# Editing an antibody against a DUF2188 protein

The target is a small protein containing a DUF2188 domain. Its site spans a glycine-rich hairpin, a neighbouring strand and helix, and a loop later in the chain.

Target sequence: MRKKNQHVTPALGGGWQVKGAGNAKATKVTKTQAEAINIAKSIAKNQKSELFIHNEGGRIRERNSYGNDSYPPKG

Starting antibody Fv: VH: EVQLVESGGGLVQPGGSLRLSCATSGFTFSSYDMSWVRQPPGKALEWLGFIQSGGDNPTTEYSASVKGRFSISRDNSQSILYLQMNTLRAEDSATYYCARVDLSLGAFDYWGQGTSVTVSS VL: DIVMTQSPSSLAVSAGEKVTMSCKSSQSLLAGDGKDYALAWYQQKPGQSPKLLIYWASDRYSGVPDRFTGSGSGTDFTLTINGVQAEDLAVYYCKQHEGDVTFGGGTKLELK

A model of the two together, with the target as the first chain:
Amino acid sequence: MRKKNQHVTPALGGGWQVKGAGNAKATKVTKTQAEAINIAKSIAKNQKSELFIHNEGGRIRERNSYGNDSYPPKG
Amino acid sequence: EVQLVESGGGLVQPGGSLRLSCATSGFTFSSYDMSWVRQPPGKALEWLGFIQSGGDNPTTEYSASVKGRFSISRDNSQSILYLQMNTLRAEDSATYYCARVDLSLGAFDYWGQGTSVTVSS
Amino acid sequence: DIVMTQSPSSLAVSAGEKVTMSCKSSQSLLAGDGKDYALAWYQQKPGQSPKLLIYWASDRYSGVPDRFTGSGSGTDFTLTINGVQAEDLAVYYCKQHEGDVTFGGGTKLELK
């Protein structure tokens, strides 16, 4: 199974979205970033992939690894 | 006072190009995602695309109807949103609106007055 | 794309009547929290740009009168105007943002 890193980003019409890397469509849209993080964290843990959390402007502000690689190991 | 003012509409021939501007004021433009929506005369609203607020290369997304022909850009220093329209067709004739995306509301909370585009030979 | 179907396309009512209009989506608009729906309603008066009325299916935007009520769940949503007034003459659009943003075809409200 190919691992897909998860991204929590602002959604196209507002709110927040959970999107696997390279997917055209979001997995889920949420009212809050915290809920999107919870969903994306569960997916990333299950797939042993990374979670990238974006700020309101779309820039990555946090990266959490749940795979075999230690990344970010001290973050 | 939040204000969005579109300009640059007009008459253009099929296959032509046009650039629309959305001048903004009354809010921190660089902090907001923005969207373009059009409305053909007497018809429904149609979402065209979106641009994220941040970065040197903010993410854009487009509806299938305009992808590859239209591009959205922004100048955060001037607080202006742009829509570049290429390869225009008669069905692109519409009033074009810019809209501000409010993330917490999950909606477009402010809209401009619109600018009219007519594609006709 | 998620298809949004509004009905009726138009209706005419007398001032003070209750108005109900429908918005249906081709797939669920349930958000990831399992309780909110990615749906908004916009009002467009003649010659004007759209204005936000309702967000997250049932929350009134600032300044929107209490006579406007959004309701519904899953794929079926309703905008209700309880006691229509002359200034409510408009076209009403629903919009989803669970996927790429799409609008319904609109419901035109006229006064008899």

All structures and binding changes here come from computation, not laboratory measurement. Numbering runs sequentially along each chain. Antibody residues are marked VH or VL, and unmarked residues belong to the target. Each variant is compared with the parent sequence, meaning the best design so far.

## VH D33N

Q: VH Asp33, in CDR-H1, only grazes Pro10 and Glu56. How should D33N rank against the parent sequence in predicted binding?

A: Far above it, so the edit is kept. The asparagine hydrogen-bonds to the Glu56 backbone, while VH Leu103 gains packing on Trp16 and VL Val101 on Leu12. The amide probably helps by supplying a donor and removing a negative charge near Glu56.

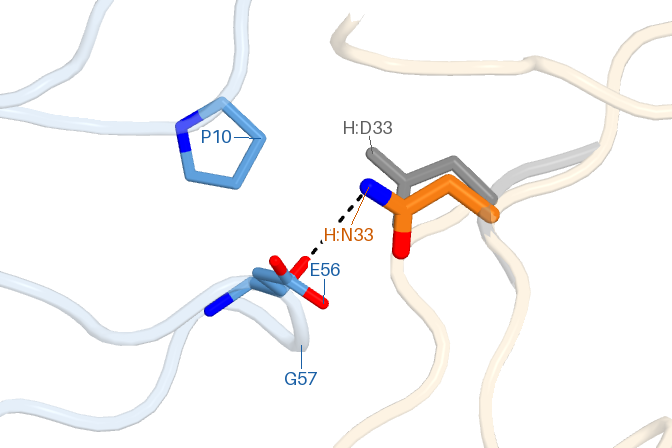
VH D33N near Pro10, Glu56 and Gly57, with the old side chain gray, the new one orange and target residues blue. Here and below, any dashes link polar atoms that lie close in one sampled model; a bond that most other predictions lack is treated as absent in the text.

## VH F50G, Q52A; VL G32F, D36V

Q: VH Phe50 packs on Leu12, and VH Gln52 brushes Pro10 and Gly57. VL Gly32 bonds backbone to backbone with Val29, and VL Asp36 salt-bridges Lys31. Is replacing them together predicted to be favourable?

A: No, strongly unfavourable, with no reliable pose. Lost packing and a lost charge pair are plausible causes, but no single edit can be blamed.

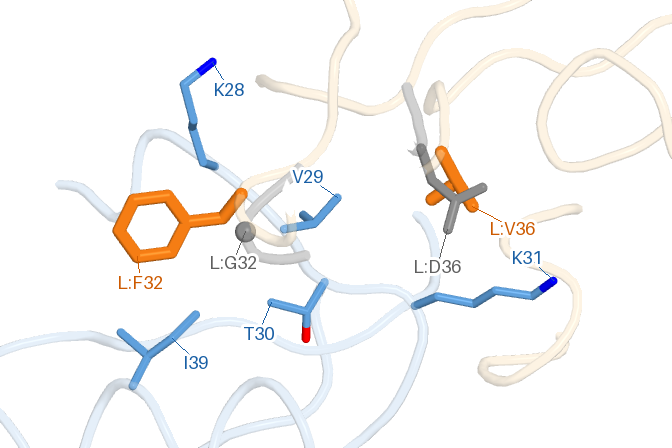
VL G32F and D36V near Lys28, Val29 and Lys31.

## VH G55S

Q: VH Gly55, in CDR-H2, lightly touches Arg59. What is the predicted effect of serine here?

A: Binding suffers. The light contact persists, so contacts do not explain the loss. The loop may need glycine's backbone freedom.

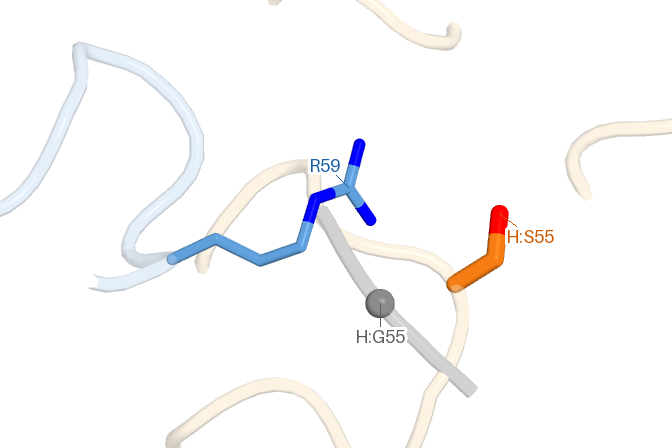
VH G55S beside Arg59.

## VH G55I; VL A31D, G32D, D100Q

Q: VH Gly55 skims Arg59, VL Ala31 skims Lys28 to Thr30, and VL Asp100 skims Leu12. VL Gly32 bonds to Val29. Is this variant likely to gain or lose affinity?

A: It is predicted to lose affinity. The pose shifts, and backbone bonds to Val29, Glu56 and Gly57 disappear despite new contacts with Leu12 and Gly13. Replacing the glycines may distort their loops.

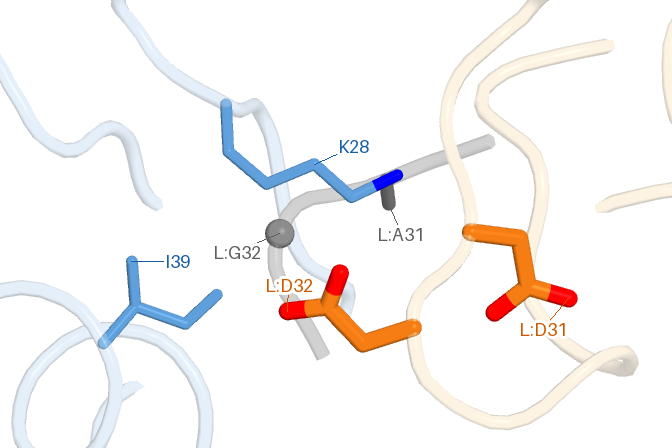
VL G32D and A31D near Lys28 and Ile39, with the old binder laid onto the new pose.

## VH N33S; VL H97N, E98Y, D100T

Q: VH Asn33 bonds to Glu56. In CDR-L3, VL His97 contacts Gly13 and Gly14, VL Glu98 salt-bridges Lys28, and VL Asp100 grazes Leu12. If we make these edits, do we lose predicted affinity?

A: Yes, it falls. VL Asn97 bonds to the Gly13 and Gly14 backbones, and VL Tyr98 packs on Lys28 and Val29. However, VH Ser33 makes no steady contact, and bonds to Gly57 and Lys28 go too. These losses may outweigh the gains.

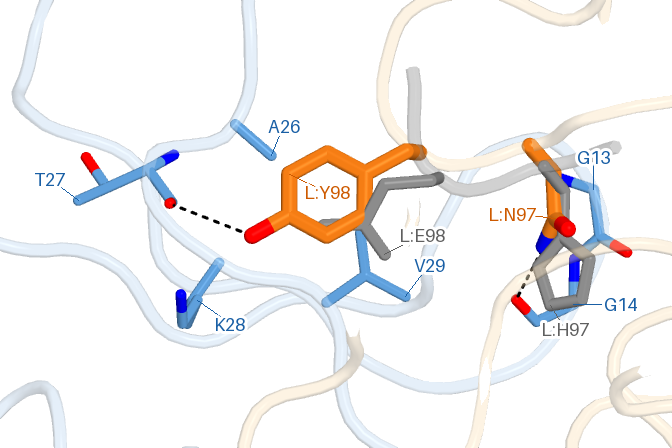
VL H97N and E98Y near Gly13, Gly14, Lys28 and Val29.

## VH L103N

Q: VH Leu103, in CDR-H3, packs on Pro10, Gly14, Trp16 and Glu56, and bonds to the Gly15 backbone. Is L103N modelled as harmful or helpful?

A: Harmful. The backbone bond survives but the packing vanishes, suggesting that this patch needs a nonpolar side chain.

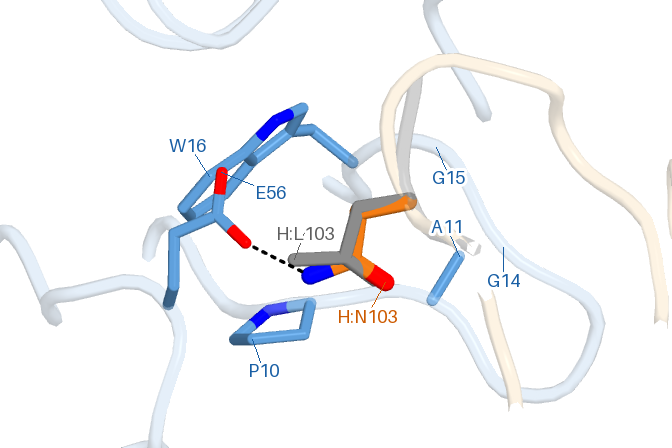
VH L103N among Pro10, Gly15, Trp16 and Glu56.

## VH G54Q; VL D33K, W56E, H97Y

Q: VH Gly54 bonds to the Gly57 backbone, and VL Asp33 lies against Glu35. VL Trp56 packs on Gly15 and Lys31, and VL His97 contacts Gly13 and Gly14. Where does this variant rank in predicted binding?

A: Far below the parent sequence, without a dependable pose. Losing the tryptophan's broad face or crowding the hairpin with tyrosine could each contribute.

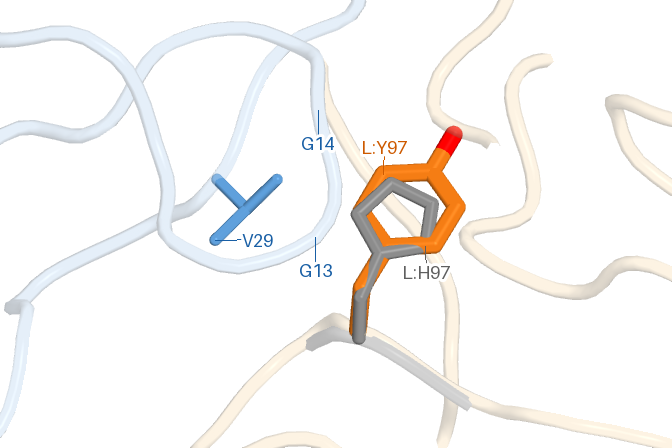
VL H97Y near Gly13, Gly14 and Val29, with the variant laid onto the earlier pose.

## VH D102S; VL D36S, H97Q, E98Y

Q: VH Asp102 grazes Gly14 and Gly15, and VL His97 contacts Gly13 and Gly14. VL Asp36 and VL Glu98 salt-bridge Lys31 and Lys28, respectively. Are these edits predicted to favour binding?

A: Yes, and all are carried forward. VL Ser36 hydrogen-bonds to Lys31, VL Gln97 packs on Gly13, and VL Tyr98 covers Lys28 and Val29. VL Trp56 also reaches Thr30, and VL Lys95 bonds to Gly13.

Packing and neutral hydrogen bonds apparently can replace these salt bridges. E98Y also appeared in a losing variant, so the credit belongs to the combination.

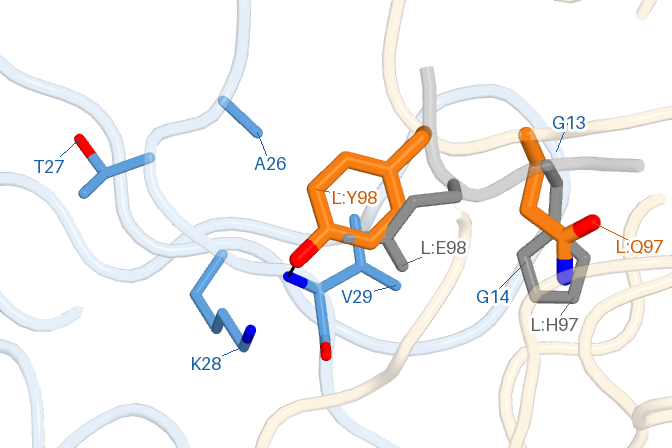
VL E98Y and H97Q near Gly13, Gly14, Lys28 and Val29.

## VH S53A

Q: VH Ser53, in CDR-H2, makes only marginal contact with Gly57. How does S53A affect modelled binding?

A: Unfavourably. Alanine keeps that contact, but VH Asn33 loses its bond to Glu56 and VH Gly54 its bond to Gly57. The hydroxyl may help position these neighbours.

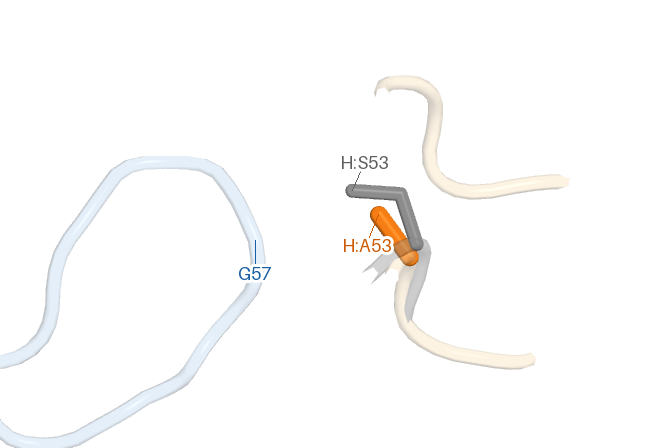
VH S53A beside Gly57.

## VH V101Y, S102K, L103Y; VL L30S

Q: VH Val101 and VH Ser102 skim the hairpin, VH Leu103 packs on Pro10 and Trp16, and VL Leu30 bonds to Lys28 through its backbone. Should we expect this variant to gain or lose affinity?

A: A large loss is predicted, and no trustworthy pose emerges. The bulkier CDR-H3 may not fit against the hairpin.

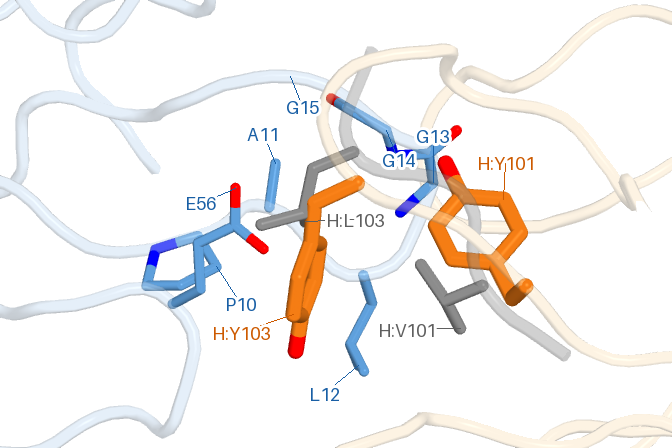
VH L103Y and V101Y near Pro10, Leu12, Gly15 and Glu56.

## VH Q52G

Q: VH Gln52, in CDR-H2, packs on Gly57. If we make Q52G, does predicted affinity fall?

A: No, it rises, and this becomes the parent sequence. Glycine only grazes Gly57, and VH Gly54 loses its bond there. In exchange, VH Thr59 bonds to the Gly58 backbone, VL Gln27 bonds to Lys25, and VL Ala38 packs on Val29. Removing the side chain probably lets the antibody settle differently.

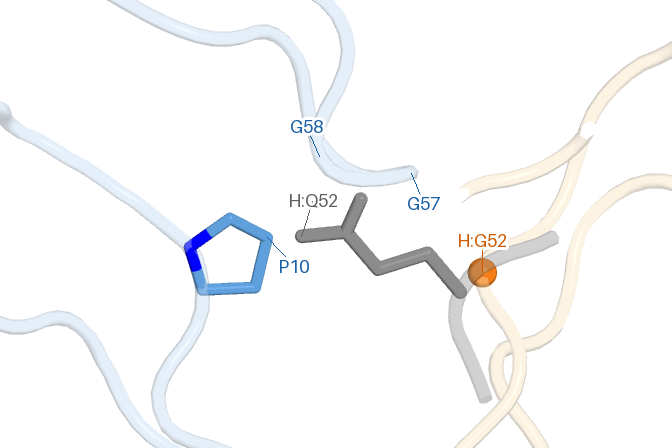
VH Q52G near Pro10, Gly57 and Gly58.

## VH G106L

Q: VH Gly106, in CDR-H3, lightly touches Gly13 to Gly15. Is leucine here expected to harm or help the complex?

A: It is predicted to do great harm, leaving no credible pose. There is probably no room for the side chain against the hairpin.

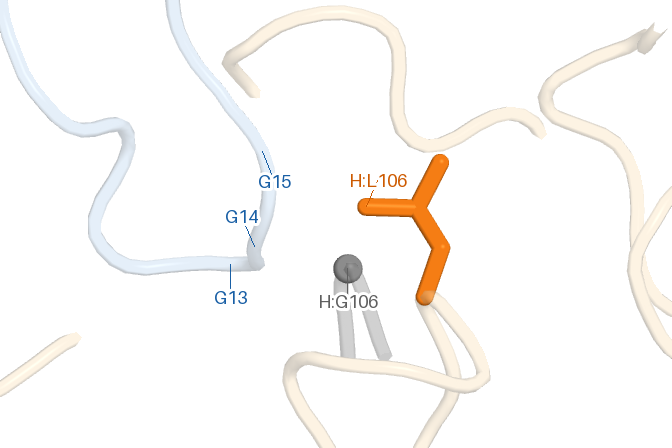
VH G106L beside Gly13, Gly14 and Gly15.

## VL W56S

Q: VL Trp56, in CDR-L2, packs on Gly15, Val29, Thr30 and Lys31. How does W56S compare with the parent sequence in predicted binding?

A: It ranks far lower and cannot be placed with confidence. Serine is presumably too small to span hairpin and strand as the tryptophan does.

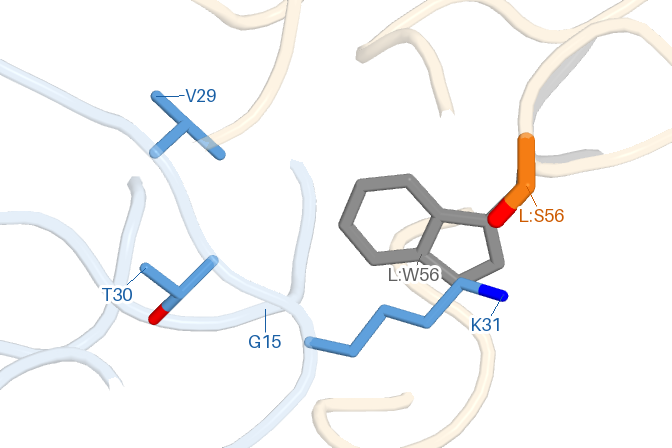
VL W56S near Gly15, Val29, Thr30 and Lys31.

## VH D56L, V101N, L103Y; VL D100R

Q: VH Asp56 bonds to Arg59 through its backbone, and VH Leu103 packs on Pro10, Trp16 and Glu56. VH Val101 and VL Asp100 brush Leu12. Is this set modelled as favourable?

A: No, it is very unfavourable, and the pose is uncertain. Both variants containing L103Y fare badly, which hints at a size limit, although both also change VH Val101.

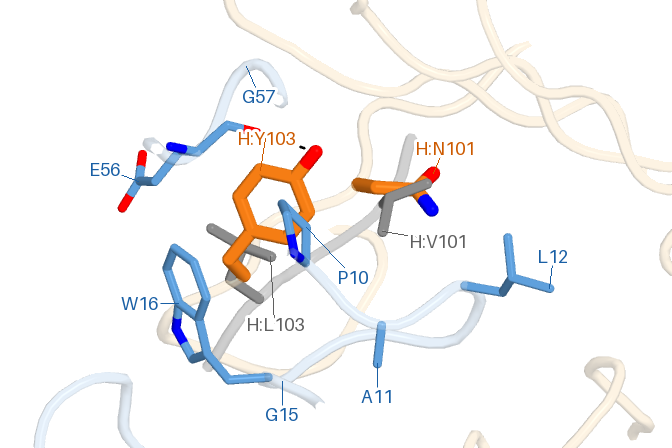
VH L103Y and V101N near Pro10, Leu12, Trp16 and Glu56.

## VL A38F

Q: VL Ala38, in CDR-L1, packs on Val29. What does A38F do to computed binding?

A: It weakens it sharply. Phenylalanine reaches both Val29 and Thr30, but the pose shifts. Bonds to Glu56 and Gly58 break, and VH Trp47 leaves Leu12. The ring seems to wedge the partners out of alignment.

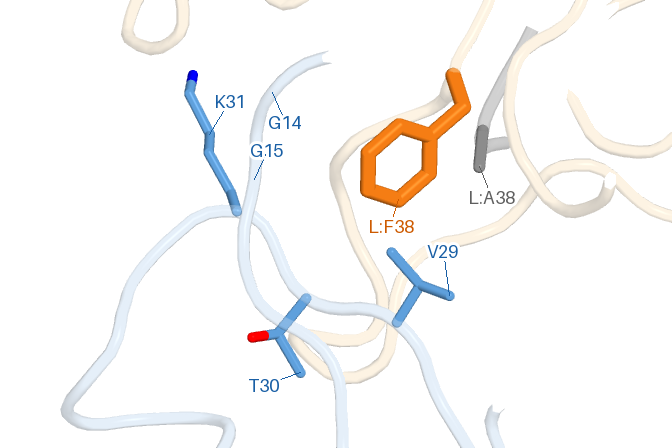
VL A38F near Val29, Thr30 and Lys31.

## VH N33L, G52Q, A107S; VL S36D

Q: VH Asn33 bonds to Glu56, VH Gly52 grazes Gly57, VH Ala107 bonds to the Gly13 backbone, and VL Ser36 bonds to Lys31. Is affinity likely to rise or fall with these edits?

A: It is predicted to fall steeply. VH Leu33 packs on Pro10 and Gly57, and the Lys31 salt bridge returns, but bonds to Glu56, Gly58, Lys25 and Lys28 are lost. Undoing the individually helpful edits at VH 33 and 52 probably contributes.

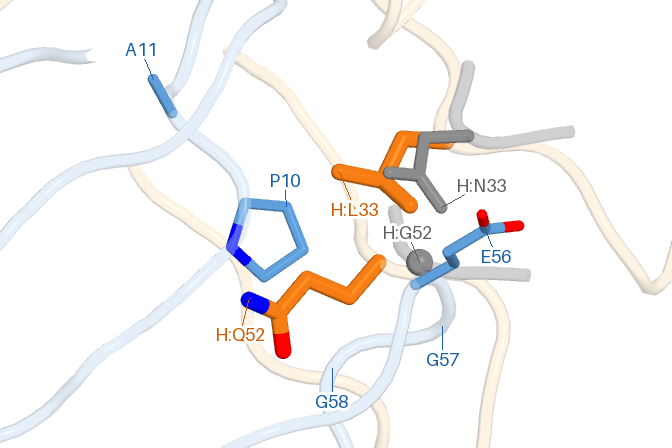
VH N33L and G52Q near Pro10, Glu56, Gly57 and Gly58.

## VH G106E

Q: VH Gly106 sits beside Gly13 to Gly15. Does G106E cost predicted affinity?

A: Yes, a great deal, and no convincing pose remains. Both charged and nonpolar replacements fare badly, pointing to limited space or a need for glycine's backbone geometry.

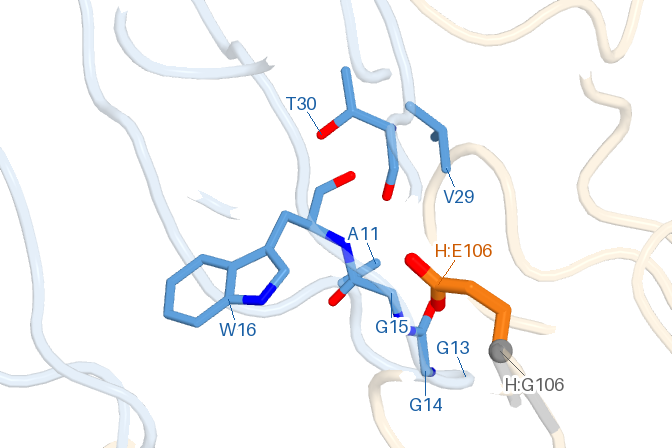
VH G106E near Gly13, Gly14 and Gly15, with the variant laid onto the earlier pose.

## What this target wants

The best design is the VH Q52G variant, which also carries VH D33N and D102S and VL D36S, H97Q and E98Y. Its modelled interface is confident, and its predicted binding is far better than the start's.

Final sequence: VH: EVQLVESGGGLVQPGGSLRLSCATSGFTFSSYNMSWVRQPPGKALEWLGFIGSGGDNPTTEYSASVKGRFSISRDNSQSILYLQMNTLRAEDSATYYCARVSLSLGAFDYWGQGTSVTVSS VL: DIVMTQSPSSLAVSAGEKVTMSCKSSQSLLAGDGKSYALAWYQQKPGQSPKLLIYWASDRYSGVPDRFTGSGSGTDFTLTINGVQAEDLAVYYCKQQYGDVTFGGGTKLELK

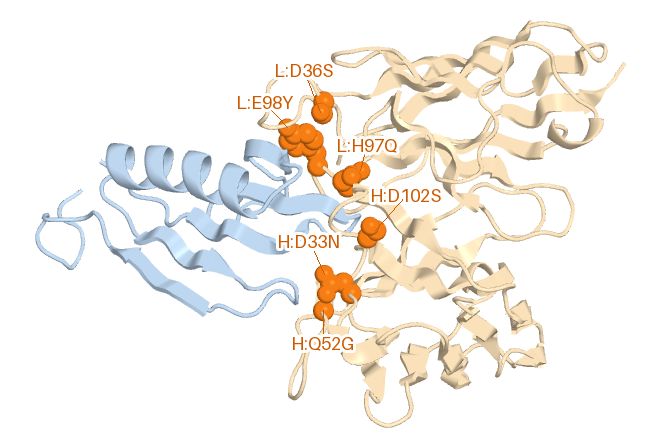
The final complex, with the target pale blue, the binder pale orange and changed side chains as orange spheres.

At the hairpin, the predictions favour nonpolar packing and backbone hydrogen bonds. VH Leu103 covers Pro10 and Trp16, VH Trp47 and VH Phe50 meet Leu12, and VH Ala107 bonds to Gly13.

Along Lys28 to Lys31, they favour the broad ring of VL Trp56 and a small residue at VL 38. Aromatic VL Tyr98 and neutral, polar VL Ser36 and VL Gln97 are supported as part of a combination.

At Glu56 to Arg59, they favour an amide donor at VH 33, a hydroxyl at VH 53, and glycine at VH 52 and 55.

They argue against a negative charge at VH 33, asparagine at VH 103, shrinking VL Trp56, and adding bulk at VH 106 or VL 38, however light the existing contact looks.